A lone tyrosine sits in a loop at one end of this binding site, which otherwise runs mostly along helices. It belongs to the ribosomal processing cysteine protease Prp from an unclassified Roseburia, and the binder is a helical miniprotein of 94 residues. All structures and binding effects here are computed, not measured.

Target: MLKVRVREEENLLEIKMEGHADYADAGKDIVCSACSILLFTLLEELQKQQATGKVKITVLEMEESGRCRMEITDWVKETEVVLETIFNGYKIIEKNFPKNISFVAKIGSCKKNKLI

Starting binder: GKKSVLEQIAEAVGNPSKLAEILARAAEEGEDPEELAYLAFAAALVFLASKSPELRKEVEEEIEKAKDPKLRQAYRELKEAYRKNGYKFPDENQ

In silico complex, binder last:
């Protein structure tokens, strides 16, 4: 099972992806591939927004195994919009492939961090 | 407004940087985040279906098994827009 976990604190958003979808063999795993496309889409936009000062990526760990962990800070409304869209994408994948992906977002009660 | 977000996303199939840009802009313009998420997932599925006949079969079988009519609708609409842009699926290359 691929586990996508999001944790929000006052000025920190941690995004972790770990495990394997185990839908099919490598190269035919449409669940793993769709999750990867969403991840790379998110990373491309976050890097663009960081280049214009809208967010800081403070941790980015990418492994060949497919394990990924990132931390971001100092995000703005434009960042929240992208995050909401991508997180909803993972929720849709989970809805349709509940044995292969688990998405959990734990959004803090902190008023300073705008919710997804 | 603009010529549809659907048509824009169809142009960005297989292009994560352009897809991210379109999604961010559409959301800022007030498009429904849930609808955008369906289109983003559909874009991933259309891209995979465009790669080989085997992947297309897998994608379309899973979409038919899905009990989510919004996913089927988003995939079908995006696939049609993708074809209108001149792109072809593998079993259509004749």
């Amino acid at each position: 099972m691929l586990k996508v976990r999001v944790r929000e604190e006052e000025n920190l958003l941690e995004i972790k992806m770990e495990g394997h979808a185990d839908y099919a063999d490598a190269g035919k795993d449409i669940v793993c591939s769709a999750c990867s496309i969403l991840l790379f889409t998110l990373l491309e936009e976050l890097q663009k927004q960081q280049a214009t000062g809208k967010v800081k990526i403070t941790v980015l760990e990418m492994e060949e195994s497919g394990r990924c962990r990132m931390e971001i800070t100092d995000w703005v409304k434009e960042t929240e919009v992208v995050l909401e869209t991508i997180f909803n994408g993972y929720k849709i994948i989970e809805k349709n492939f509940p044995k292969n992906i688990s998405f959990v977002a734990k959004i803090g009660s902190c008023k300073k961090n705008k919710l997804i | 407004g603009k010529k549809s977000v659907l048509e824009q996303i169809a142009e960005a199939v297989g292009n994560p940087s352009k897809l991210a840009e379109i999604l961010a802009r559409a959301a800022e313009e007030g498009e429904d985040p849930e609808e955008l998420a369906y289109l983003a997932f559909a874009a991933a599925l259309v891209f995979l279906a465009s790669k080989s006949p085997e992947l297309r079969k897998e994608v379309e079988e899973e979409i038919e098994k899905a009990k989510d009519p919004k996913l089927r609708q988003a995939y079908r609409e995006l696939k049609e827009a993708y074809r209108k842009n001149g792109y072809k699926f593998p079993d259509e290359n004749q």

Each round makes one mutation in the incumbent, the best binder so far, and compares the two.

## Round 1

Problem: What does A to F at position 44, in helix 3, do?

Solution: Predicted binding is reduced. The alanine rests against target A34 and I37, whereas the variant has no reliable pose. A phenyl ring probably needs more room than this spot offers.

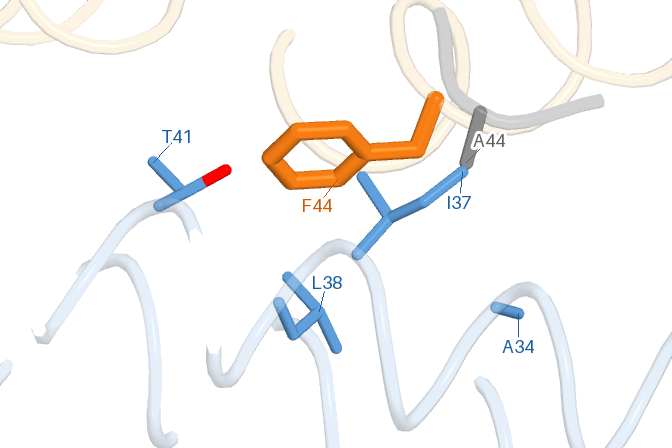
A to F at position 44 near target A34, I37, L38 and T41, with the old side chain gray, the new one orange and target residues blue. These views use one predicted model apiece and draw its polar contacts as dashes; only those that persist from model to model count as bonds in the text.

## Round 2

Problem: How does A to K at position 37, also in helix 3, fare?

Solution: It reduces predicted binding. Alanine lies against target N88, and with lysine the complex cannot be modelled confidently. A long, charged side chain may be hard to accommodate so near the target helix.

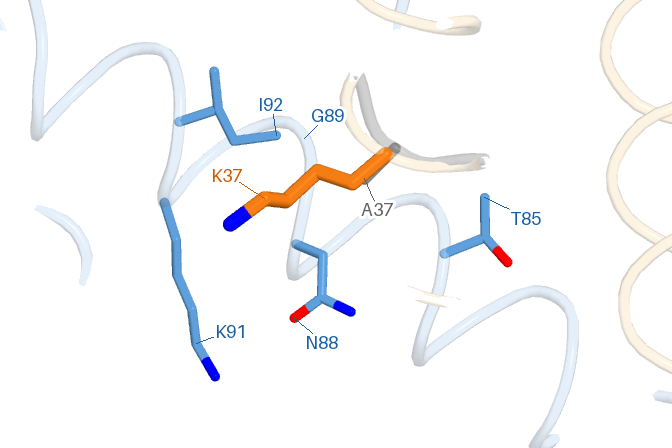
A to K at position 37, overlaid on the earlier pose, near target T85, N88 and I92.

## Round 3

Problem: What follows from A to L at position 27, in helix 2?

Solution: Predicted binding is unchanged. The contact moves from target V81 to V82. Binder L23 gains target T41, but binder A20, E28 and P33 each lose a contact, so the changes may cancel. The incumbent stays.

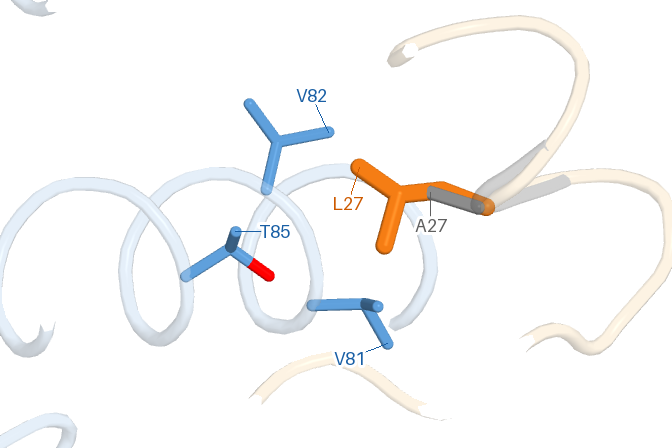
A to L at position 27, with the old binder overlaid on the new pose, near target V81, V82 and T85.

## Round 4

Problem: What about A to T at position 24, one turn earlier?

Solution: Predicted binding improves, and this becomes the incumbent. Both residues only graze target E45, V81 and V82, so the contacts do not explain the gain. Threonine's hydroxyl and methyl could suit this mix of acidic and nonpolar neighbours.

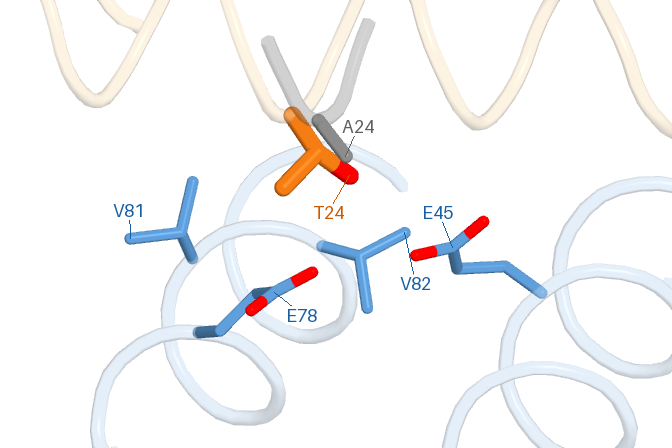
A to T at position 24 near target E45, E78, V81 and V82.

## Round 5

Problem: Where does A to L at position 20, in helix 2, lead?

Solution: To greatly reduced predicted binding. Alanine sits against target T41 and E45, and leucine leaves no dependable pose. The helices probably approach too closely for the extra bulk.

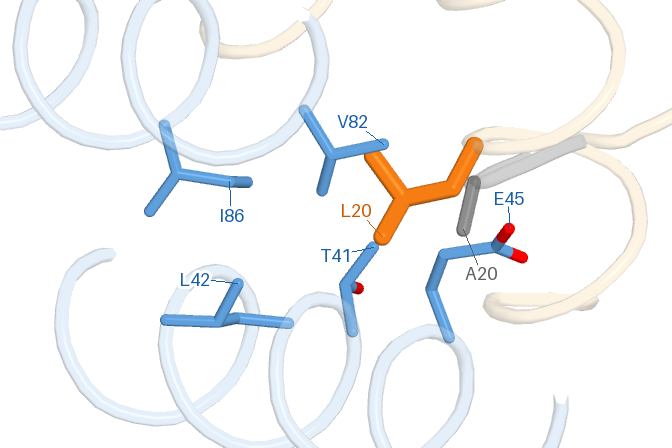
A to L at position 20 near target T41, E45 and V82.

## Round 6

Problem: What is the effect of Y to Q at position 38, in helix 3?

Solution: Predicted binding is sharply reduced. The tyrosine covers target I92, while the variant's placement is uncertain. A flexible, polar glutamine is likely a poor substitute for a ring over this hydrophobic side chain.

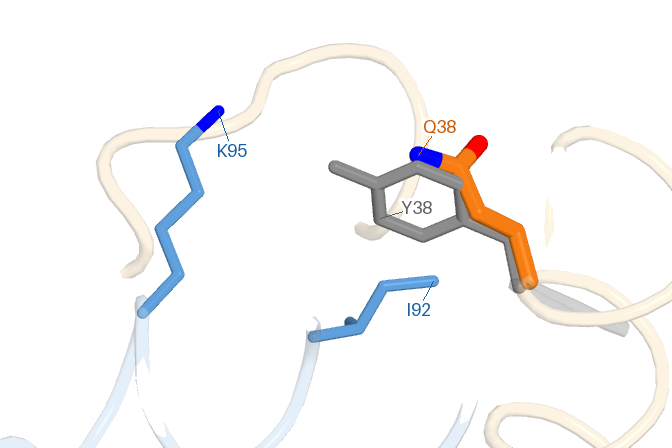
Y to Q at position 38 near target I92 and K95.

## Round 7

Problem: What happens with P to L at position 16, in helix 2?

Solution: A large reduction in predicted binding follows. Proline only brushes target F40, T41 and E44, yet no trustworthy pose emerges with leucine. Proline's rigid ring may help shape the start of the helix.

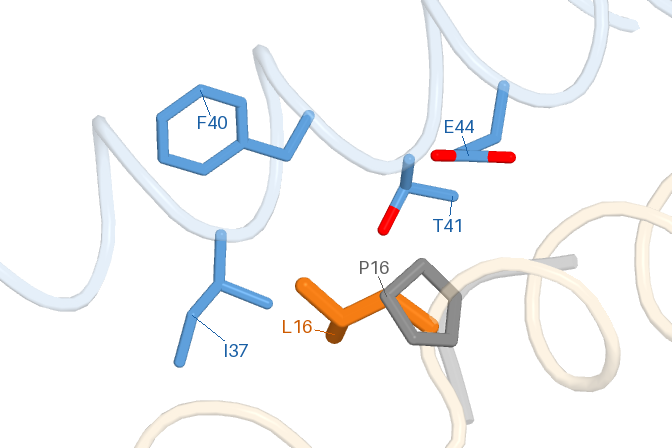
P to L at position 16 near target F40, T41 and E44.

## Round 8

Problem: How does the complex respond to E to Y at position 21, in helix 2?

Solution: Predicted binding is much reduced, and the pose becomes uncertain. The glutamate makes only glancing contact with target E45 and K48 in the incumbent, but it forms a salt bridge with K48 in the starting design. Losing that charge pairing may be the cost.

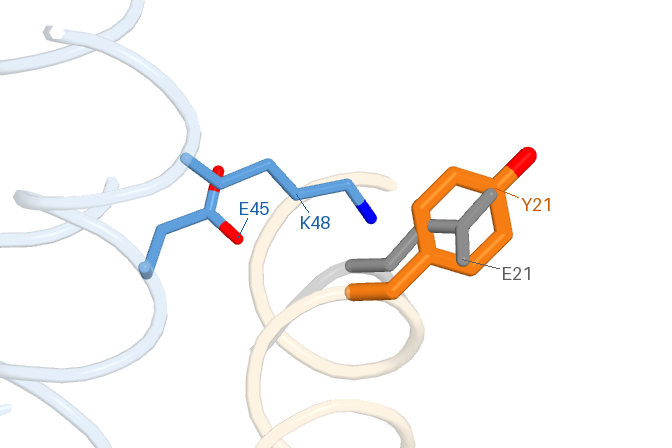
E to Y at position 21 near target E45 and K48.

## Round 9

Problem: What comes of L to I at position 48, in helix 3?

Solution: Predicted binding is greatly improved. Leucine touches target I30 and S33, and isoleucine keeps both while adding A34 and I37. Branching nearer the backbone appears to fit this largely nonpolar patch better. The new incumbent carries T24 and I48.

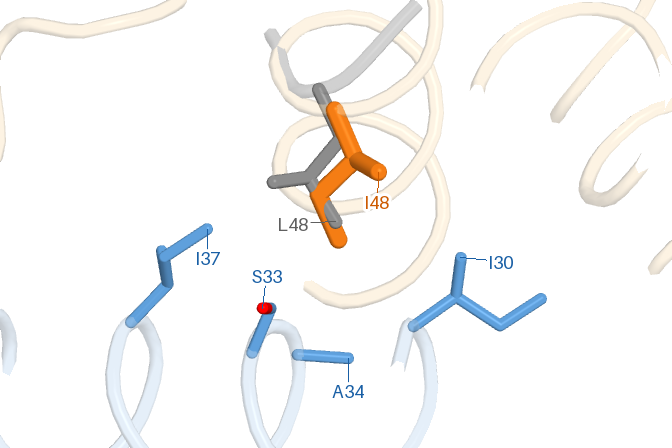
L to I at position 48 near target I30, S33, A34 and I37.

## Round 10

Problem: What does T to Q at position 24 bring?

Solution: Reduced predicted binding. In the current incumbent, threonine hydrogen-bonds to target E45 and lies against E78. Glutamine bonds to target Q49 instead and touches E78 and V81, while binder A27 and E28 lose their packing on V81 and E78. A short polar group seems to seat this helix better than a long one.

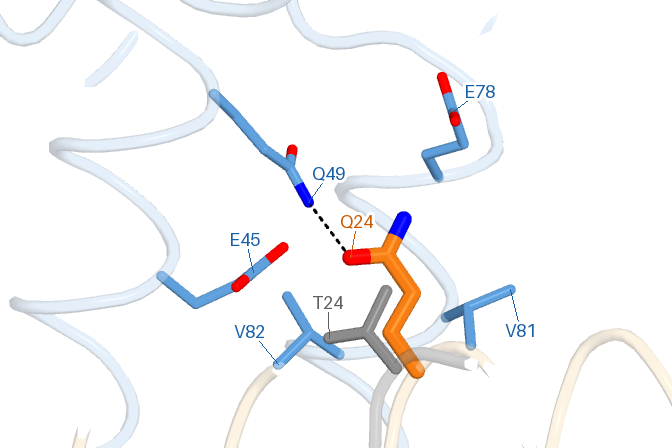
T to Q at position 24 near target E45, Q49, E78 and V81.

## Round 11

Problem: How does L to Q at position 19, in helix 2, turn out?

Solution: The mutation strongly reduces predicted binding. Leucine leans on target T41, and glutamine yields no credible pose. The two are similar in size, which suggests that nonpolar character matters here.

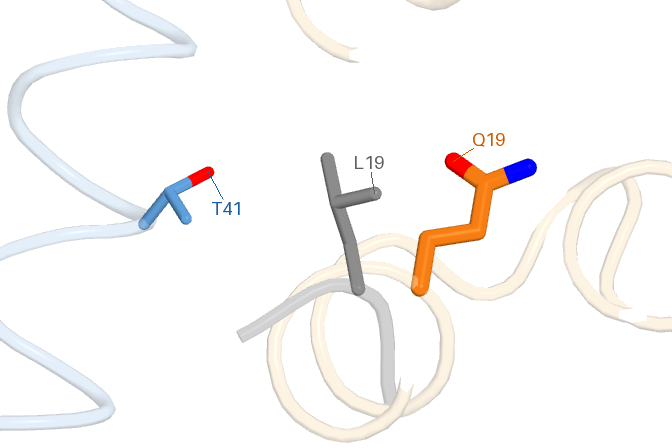
L to Q at position 19 near target T41.

## Round 12

Problem: What results from F to N at position 47, in helix 3?

Solution: Predicted binding is heavily reduced. Phenylalanine hardly reaches target I37, and asparagine makes no lasting target contact. Binder A20, T24 and A27, over on helix 2, also lose packing, so the ring may support the binder's own fold.

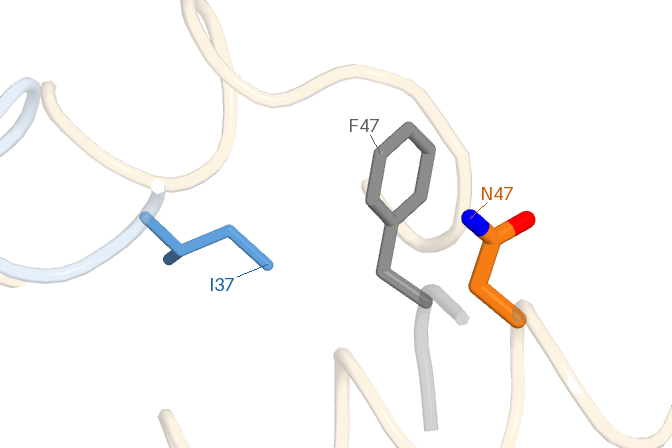
F to N at position 47 near target I37.

## Round 13

Problem: And A to M at position 40, in the same helix?

Solution: Predicted binding is reduced. Alanine just skims target L38, while methionine presses against L38, T85 and I86. The added contacts do not explain the loss, though crowding is possible.

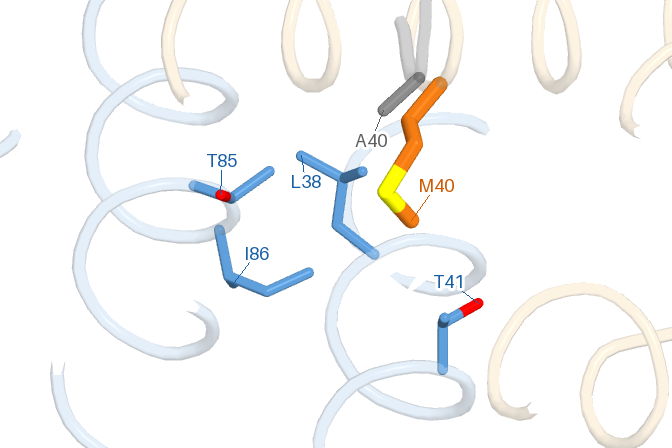
A to M at position 40 near target L38, T85 and I86.

## Round 14

Problem: What does E to T at position 34, early in helix 3, do?

Solution: Here predicted binding is reduced. Both residues sit at the fringe of target N88 and I92, so the contacts offer no explanation. Threonine's lower helix propensity could contribute.

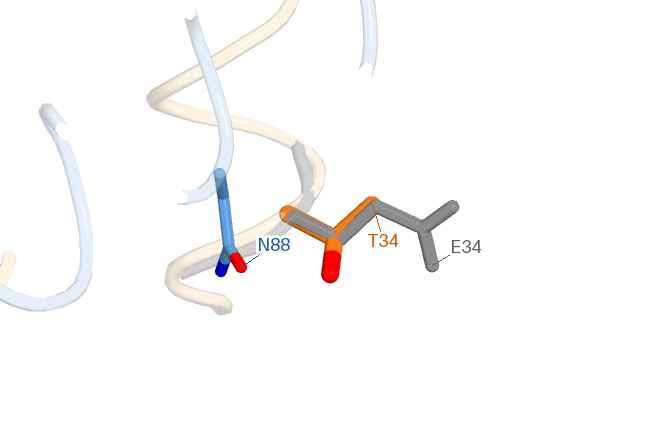
E to T at position 34 near target N88.

## Round 15

Problem: What follows from A to G at position 20?

Solution: Predicted binding improves greatly, and G20 joins T24 and I48 in the incumbent. Glycine gives up alanine's packing on target T41 and E45, and binder E62 loses target I30, but binder E21 gains a backbone hydrogen bond with target E45. Removing the methyl may let the helices settle together, consistent with leucine's result here.

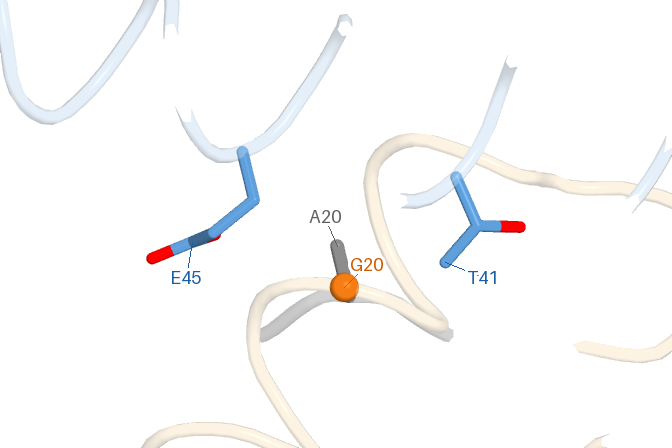
A to G at position 20 near target T41 and E45.

## Round 16

Problem: How does A to S at position 37 compare?

Solution: Predicted binding stays about the same, and so the incumbent remains. Serine keeps the contact with target N88 and hydrogen-bonds to the backbone of target T85. Binder E54 gains a salt bridge to target K28, while binder P33 loses target E84. Given lysine's result, small size seems to matter more than the added bond.

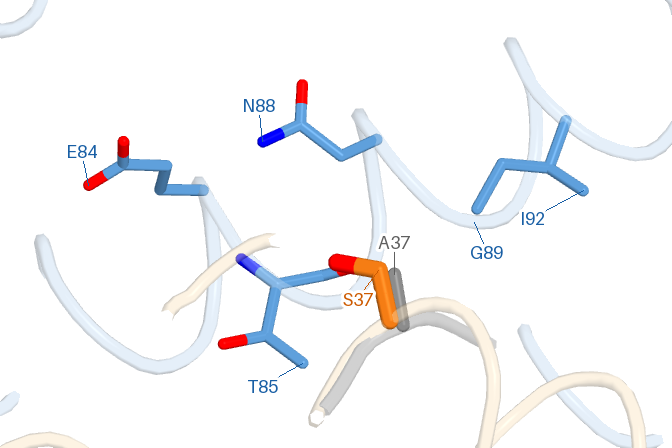
A to S at position 37 near target T85 and N88.

## Round 17

Problem: What about E to R at position 58, in helix 4?

Solution: Predicted binding is essentially unchanged, leaving the incumbent in place. Glutamate hydrogen-bonds to target Y23 and touches I30. Arginine keeps I30, loses Y23 and brings its positive charge beside target K28. A new salt bridge from binder E54 to K28 may compensate.

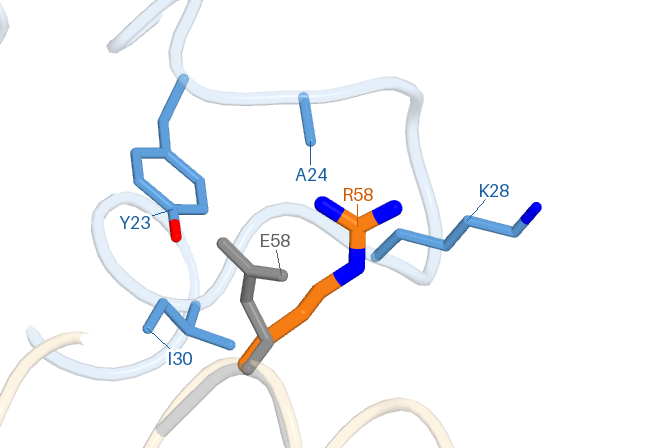
E to R at position 58 near target Y23, K28 and I30.

## Round 18

Problem: What is the result of P to N at position 16?

Solution: Predicted binding is reduced. Proline now nestles against target F40 and T41, whereas asparagine holds no persistent contact. Since leucine also loses ground, proline's compact ring may matter more than hydrophobicity alone.

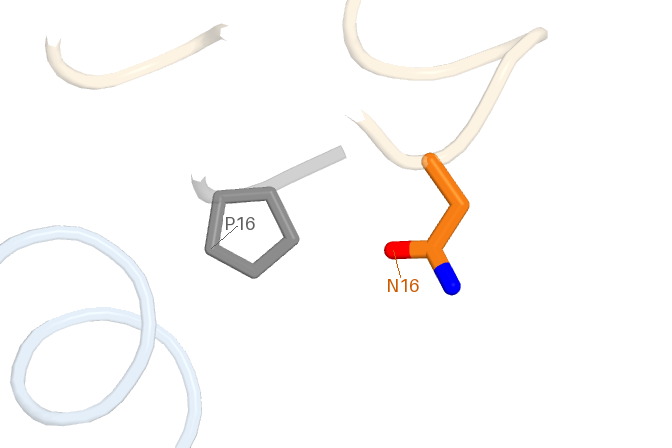
P to N at position 16, with the old binder overlaid on the new pose and no target residue near enough to draw.

## What the target wants

The best design comes from round 15 and carries G20, T24 and I48. Its predicted binding is greatly improved over the start, and its interface is modelled with confidence.

Final binder: GKKSVLEQIAEAVGNPSKLGEILTRAAEEGEDPEELAYLAFAAALVFIASKSPELRKEVEEEIEKAKDPKLRQAYRELKEAYRKNGYKFPDENQ

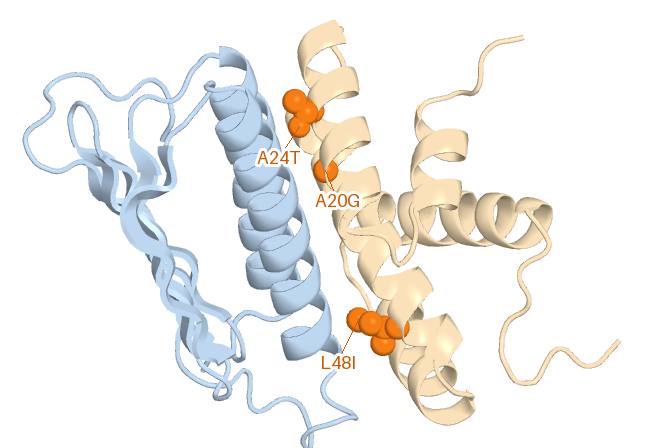
The final complex, with the target pale blue, the binder pale orange and the mutated positions as orange spheres.

On binder helix 2, the predictions favor P16 and nonpolar L19 against target T41, glycine at position 20, acidic E21 beside target K48, and a short hydrogen-bonding T24 at target E45.

On helix 3, they favor I48 on the target patch from I30 to I37, aromatic Y38 over target I92, and F47, probably for structural support. Binder F41 also packs against target A34, I92 and I93, though it is untested. Further along, binder E58 and E62 hydrogen-bond to the loop tyrosine, target Y23, although position 58 tolerates arginine.

The predictions argue against bulk at binder positions 20, 37, 40 and 44, and against polar replacements at 16, 19, 38 and 47. On this surface, a close fit appears to count for more than extra contacts.